# Nanobody substitutions against a DnaJ domain protein

The target was heat shock protein DnaJ domain protein.

Target sequence, possibly a single domain: MQQKKLSPENVYKASRILDLGERASLADIKNRYRKLIKSWHPDKCNDKPEQCREKTKEITWAYEIIVSYCNNYLYSFKKDDIVNNLPVDIQMKERWKKQFMDGHFSL

Starting nanobody, numbered sequentially rather than by an antibody scheme: QVQLQESGGGLVQPGGSLRLSCAASGSISGAIIIGWYRQAPGKQREPVAISYFGLDPEYAEPVKGRFTISRDNAQNKVYLQMNSLKPEDTAVYYCWLDSDDEPAPSWGQGTQVTVSS

All structures and binding effects here came from computer models of the interface, not from measurements.

## CDR1 and CDR2

The first mutant carried Ile32Ser in CDR1. The starting binder had no reliable docking position, so Ile32 had no known partners. With serine there, predicted affinity fell. The model still could not place the binder, leaving no contacts to explain why.

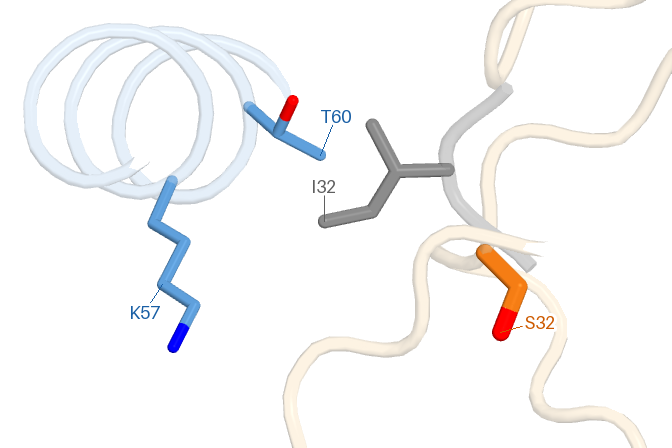
Ile32Ser near target Lys57 and Thr60, with the old side chain gray, the new one orange and target residues blue. Dashes in these pictures mark polar contacts in a single prediction; the description keeps to bonds found in a majority of the models.

Leu55Asn put a polar amide in place of a CDR2 leucine whose partners were likewise unknown. It was expected to lower affinity. Docking remained uncertain, and the starting sequence was kept.

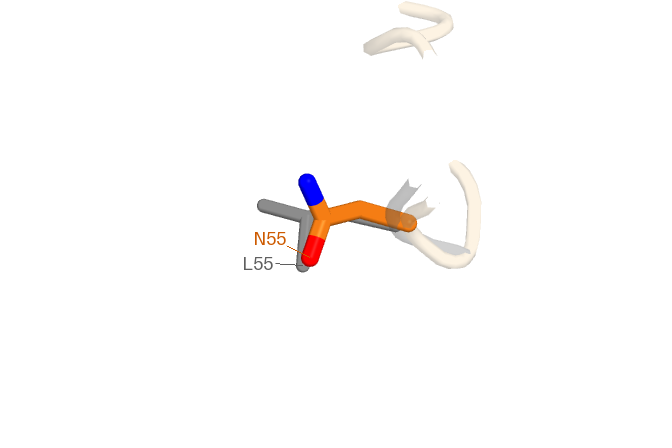
Leu55Asn, with the old binder laid onto the new pose and no target residue near enough to draw.

Tyr52Arg and Gly54Ala in CDR2 came with Pro105Tyr in CDR3, again without established contacts. Together they lowered predicted affinity. No dependable complex emerged, and the three effects could not be separated.

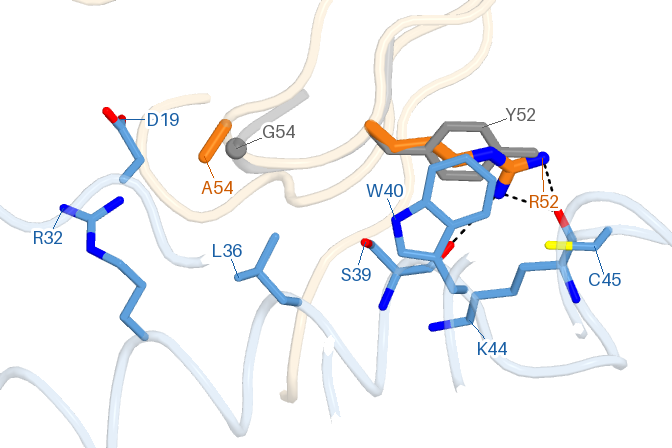
Tyr52Arg and Gly54Ala, with the old binder laid onto the new pose, near target residues including Arg32, Leu36 and Trp40.

## CDR3 and the CDR2 tip

Asp100Met replaced a CDR3 acid that had no assignable contacts. The predicted interface was better than that of the start, and this became the best design so far. The binder now docked credibly, with Met100 against target Met1, Thr60 and Trp61. A flexible, nonpolar chain probably suited that surface better than a carboxylate, which is costly to pull out of water.

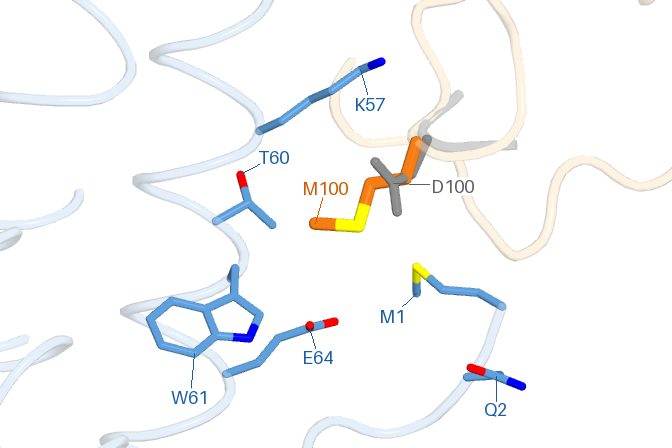
Asp100Met among target residues including Met1, Thr60 and Trp61.

The next mutant combined Gly54Trp, Asp101Ser and Ala104Thr. Gly54 had grazed target Lys30, Asp101 had rested on target Met1, and Ala104 had brushed target Arg53. With all three substituted, predicted affinity fell sharply, and the docking became unreliable. Tryptophan may have crowded the CDR2 tip, but it was not tested alone.

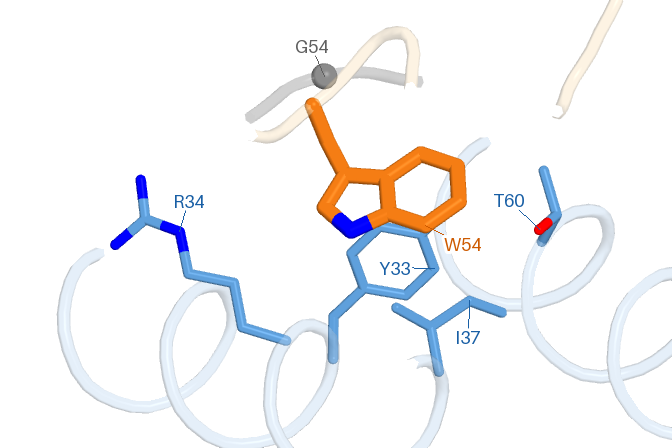
Gly54Trp with target Tyr33, Arg34, Ile37 and Thr60.

Ile50Val, Ala104Leu and Pro105Asp altered a light touch on target His41, a light touch on target Arg53 and firmer packing on that arginine, respectively. The set was expected to lower affinity. No trustworthy pose remained, so offering the arginine an acid was evidently not enough in this combination.

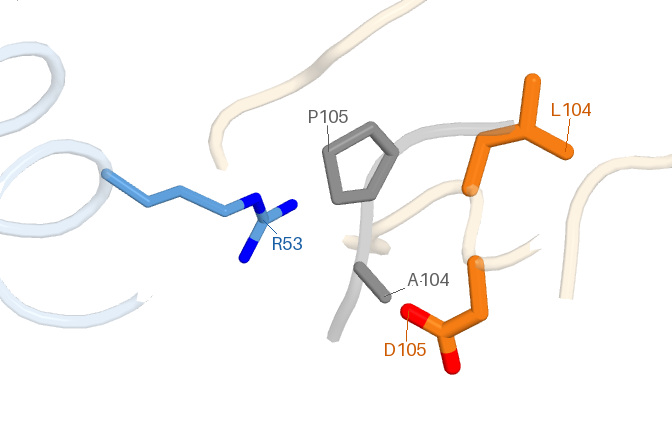
Pro105Asp and Ala104Leu, laid onto the earlier design's pose beside target Arg53.

Gly54Asn changed only the glycine skimming target Lys30. It reduced predicted affinity and left the binder's placement uncertain. Glycine can adopt backbone angles that most residues resist, so the loop may have needed its flexibility or simply its small size.

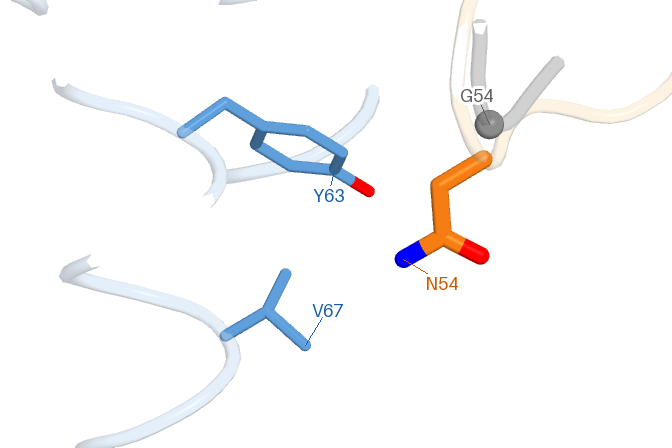
Gly54Asn with target Tyr63 and Val67.

Leu55Tyr enlarged the leucine lying against target Lys30, Tyr33 and Arg34. The predicted interface was far worse than that of the best design so far, with no convincing pose. Leucine probably fitted among the tyrosine ring and the hydrocarbon stems of the basic residues better than a bulky ring or the earlier polar asparagine.

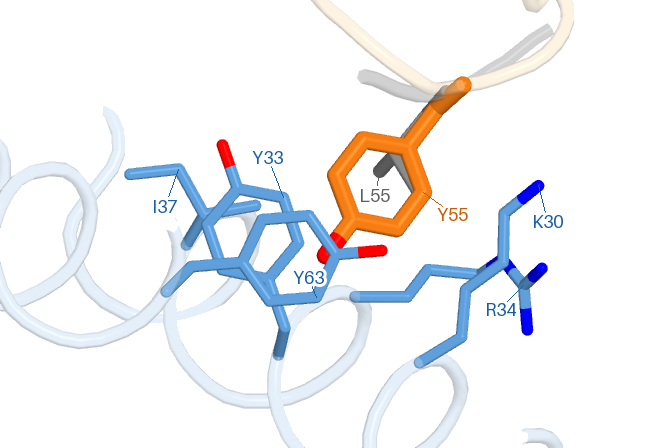
Leu55Tyr, laid onto the earlier design's pose near target Lys30, Tyr33 and Arg34.

Met100Phe exchanged the methionine on target Met1, Thr60 and Trp61 for an aromatic residue. With it in the binder, predicted affinity dropped, and the model lost confidence in the docking. Hydrophobicity alone was apparently insufficient, and methionine's slim, bendable shape may have mattered.

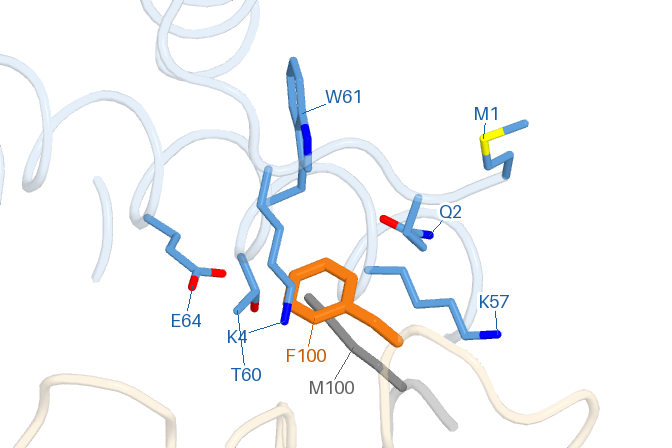
Met100Phe among target residues including Met1, Thr60 and Trp61.

## The loops facing target His41, Arg53 and Glu64

Ile33Pro came with Ile50Val and Pro105Asp. Both isoleucines had contacted target His41, Ile50 only lightly, while Pro105 had leaned on target Arg53. The trio was expected to weaken binding greatly, and it gave no dependable pose. Proline could have distorted CDR1, although the other two substitutions had already appeared in an unfavorable mutant.

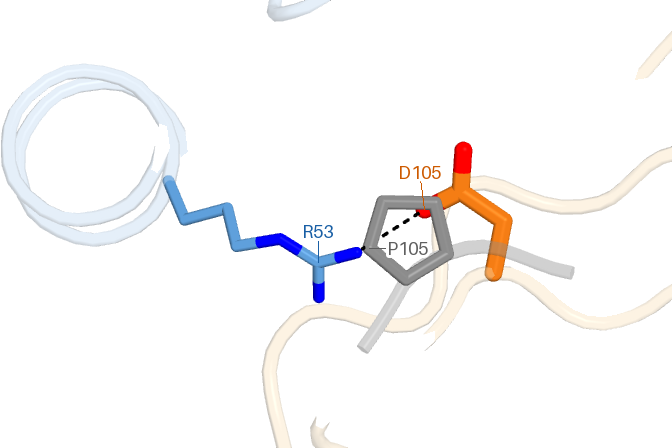
Pro105Asp beside target Arg53.

Ile33Val, Phe53Leu and Met100Leu were tried together. Ile33 had touched target His41, and Met100 still lay on the patch around target Trp61. Phe53 had contacted target Thr60, Tyr63 and Glu64, with a backbone hydrogen bond to target Tyr33. These substitutions lowered predicted affinity and unsettled the docking. All three kept a nonpolar side chain, which suggested that shape mattered too.

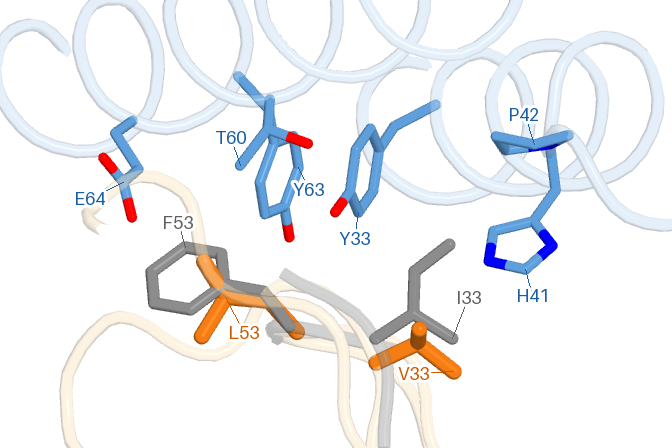
Phe53Leu and Ile33Val with target residues including His41, Thr60, Tyr63 and Glu64.

Phe53Lys replaced the same ring beside target Glu64, accompanied by Asp101Asn at the contact with target Met1 and Ala104Pro at the fringe of target Arg53. The predicted interface was far better, making this the best design so far, with Met100 retained.

Binder Lys53 kept the backbone bond to target Tyr33 and the packing on Thr60 and Glu64, and added a salt bridge to Glu64. Asn101 made a backbone hydrogen bond to target Arg53, and Pro104 packed against that arginine. Met100 left target Thr60 and Trp61 for Pro42 and Arg53, while binder Ile33 also reached Pro42. The charge pair and a stiffer CDR3 were plausible contributors, but no substitution was isolated.

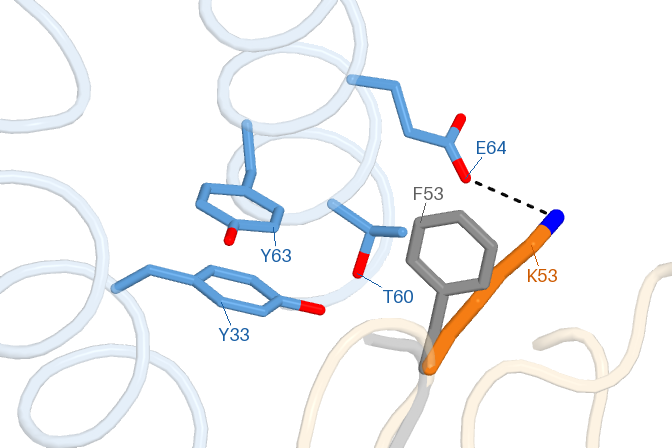
Phe53Lys with target Tyr33, Thr60, Tyr63 and Glu64.

Ile33Val, now alone, trimmed one carbon from the side chain touching target His41 and Pro42. Predicted affinity fell steeply. Valine held no steady target contact, binder Glu102 lost its salt bridge to target Arg53, and binder Lys53 ended up near the like-charged target Lys4. New hydrogen bonds from binder Tyr52 and Glu102 did not compensate. Isoleucine's extra reach probably helped seat the loops.

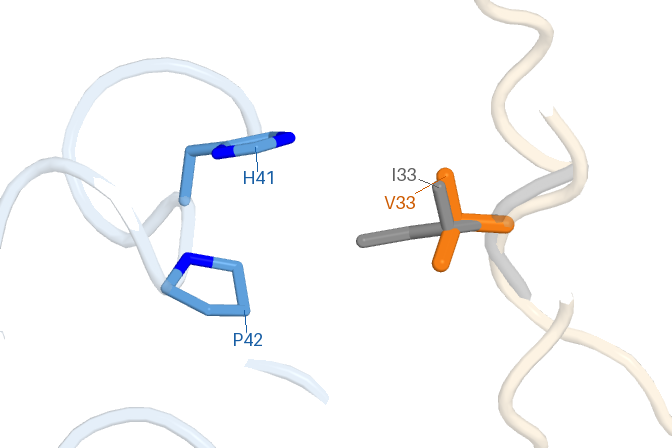
Ile33Val beside target His41 and Pro42.

## Around target Ile37 and Lys38

Ile32Phe, Leu55Thr and Glu58Asp altered three contacts. Ile32 had lain against target Lys57 and Thr60, Leu55 against target Lys30, Tyr33 and Arg34, and Glu58 had formed a salt bridge with target Lys38. The combination was expected to cut affinity heavily, and its docking was unreliable. Added bulk at binder position 32 or shorter reach at the other two could have been responsible.

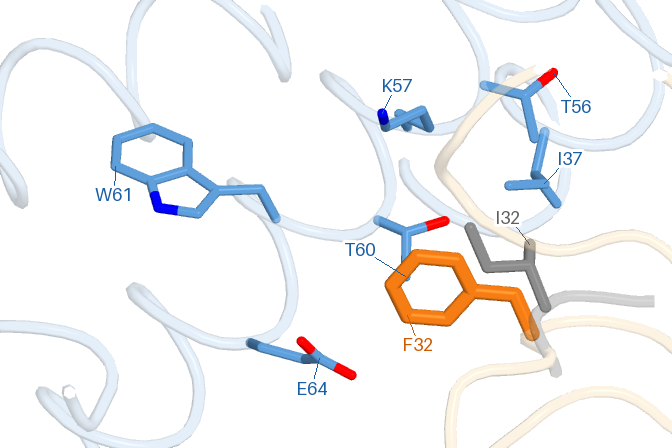
Ile32Phe, laid onto the earlier design's pose near target residues including Lys57 and Thr60.

Tyr52His and Pro105Phe accompanied Glu58Asp in another mutant. Tyr52 had covered target Ile37, Lys38 and His41, Glu58 had paired with Lys38, and Pro105 had only grazed target Arg53. Together they greatly reduced predicted affinity, leaving no credible pose. Histidine offered less packing surface and aspartate less reach, though neither could be singled out.

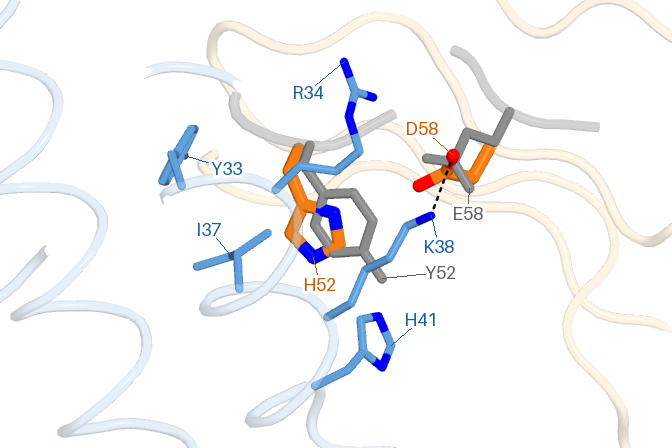
Tyr52His and Glu58Asp with target residues including Ile37, Lys38 and His41.

Ile50Tyr, Tyr52Leu and Leu55Ile reshaped CDR2, from its slight contact with target His41, across Ile37 and Lys38, to the patch around target Tyr33. The predicted interface was far worse than that of the best design so far. The binder could not be placed reliably, perhaps because packing on this helix depended on exact side-chain shapes.

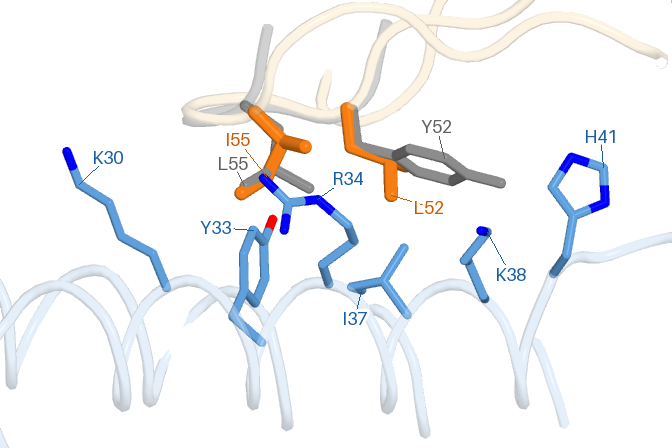
Leu55Ile and Tyr52Leu with target residues including Tyr33, Ile37 and Lys38.

Tyr52Glu alone replaced the ring over target Ile37, Lys38 and His41 with an acid. Predicted affinity plunged, and no clear docking survived. A possible charge pair with Lys38 apparently could not replace tyrosine's broad packing surface, consistent with the mutants carrying histidine or leucine here.

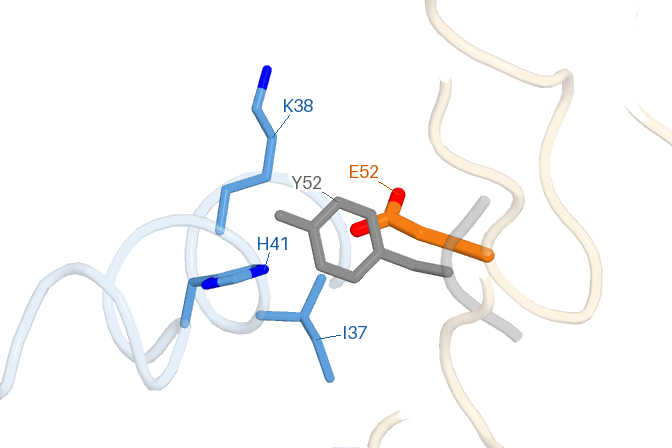
Tyr52Glu, laid onto the earlier design's pose near target Ile37, Lys38 and His41.

Glu58Gln removed the charge from the residue that packed and paired with target Lys38. It was expected to lower affinity. Glutamine made a hydrogen bond to Lys38 in place of the salt bridge, and binder Lys53 came close to target Lys4. Since length was preserved, the lost charge probably mattered.

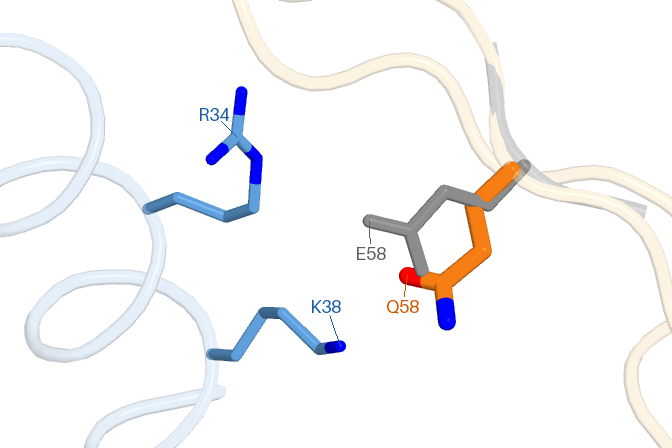
Glu58Gln beside target Arg34 and Lys38.

## CDR3 near target Cys52 and Thr56

Asp98Leu replaced a CDR3 acid that formed a salt bridge with target Arg53. It raised predicted affinity and was kept. Leu98 packed against target Cys52 and Thr56, and the pose shifted. Binder Ile32 left target Thr60 and gained Ile37 and Thr56, while binder framework residue Tyr37 reached target Pro42. Binder Ile33 lost Pro42, and binder Tyr52 lost target His41. Nonpolar packing seemed to outweigh the salt bridge, though the repositioning may also have contributed.

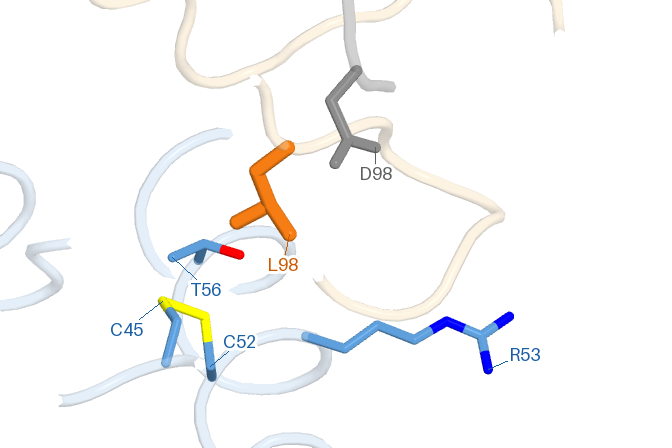
Asp98Leu with target Cys45, Cys52, Arg53 and Thr56.

## What this target wants

The best design overall carried Phe53Lys, Asp98Leu, Asp100Met, Asp101Asn and Ala104Pro. It had a confidently modelled interface and was predicted to bind far better than the start.

Final sequence: QVQLQESGGGLVQPGGSLRLSCAASGSISGAIIIGWYRQAPGKQREPVAISYKGLDPEYAEPVKGRFTISRDNAQNKVYLQMNSLKPEDTAVYYCWLLSMNEPPPSWGQGTQVTVSS

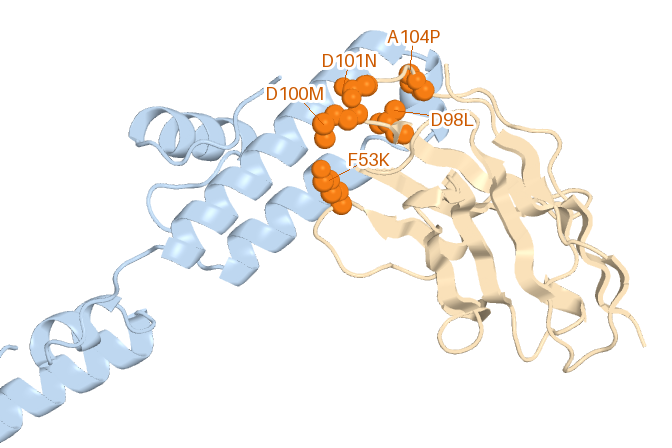
The final complex, with the target pale blue, the binder pale orange and side chains differing from the start as orange spheres.

The predictions favored a nonpolar center on this mostly helical site. Binder Leu98 covered target Cys52 and Thr56, and binder Pro104 met target Cys45, Pro49 and Cys52. Binder Tyr37, Trp96 and Trp107 gathered around target Pro42, although those aromatics were never varied. Binder Ile32 lay against target Ile37, Thr56 and Lys57, and the flexible Met100 also finished on Lys57.

In CDR2, they favored tyrosine at binder position 52 over target Ile37 and Lys38, glycine at 54, and leucine at 55 against target Lys30, Tyr33 and Arg34. Long charged residues suited the flanks: binder Glu58 paired with target Arg34 and Lys38, and binder Lys53, tested only in combination, with target Glu64.

The predictions argued against aspartate at binder positions 98 and 100, bulky rings at 55 and 100, serine at 32, an acid at 52 and neutralizing Glu58. They also disfavored shortening binder Ile33, although it made no steady contact in the final pose. Opposite charge alone was a poor guide, and the models favored keeping well-fitted packing while pairing charges around it.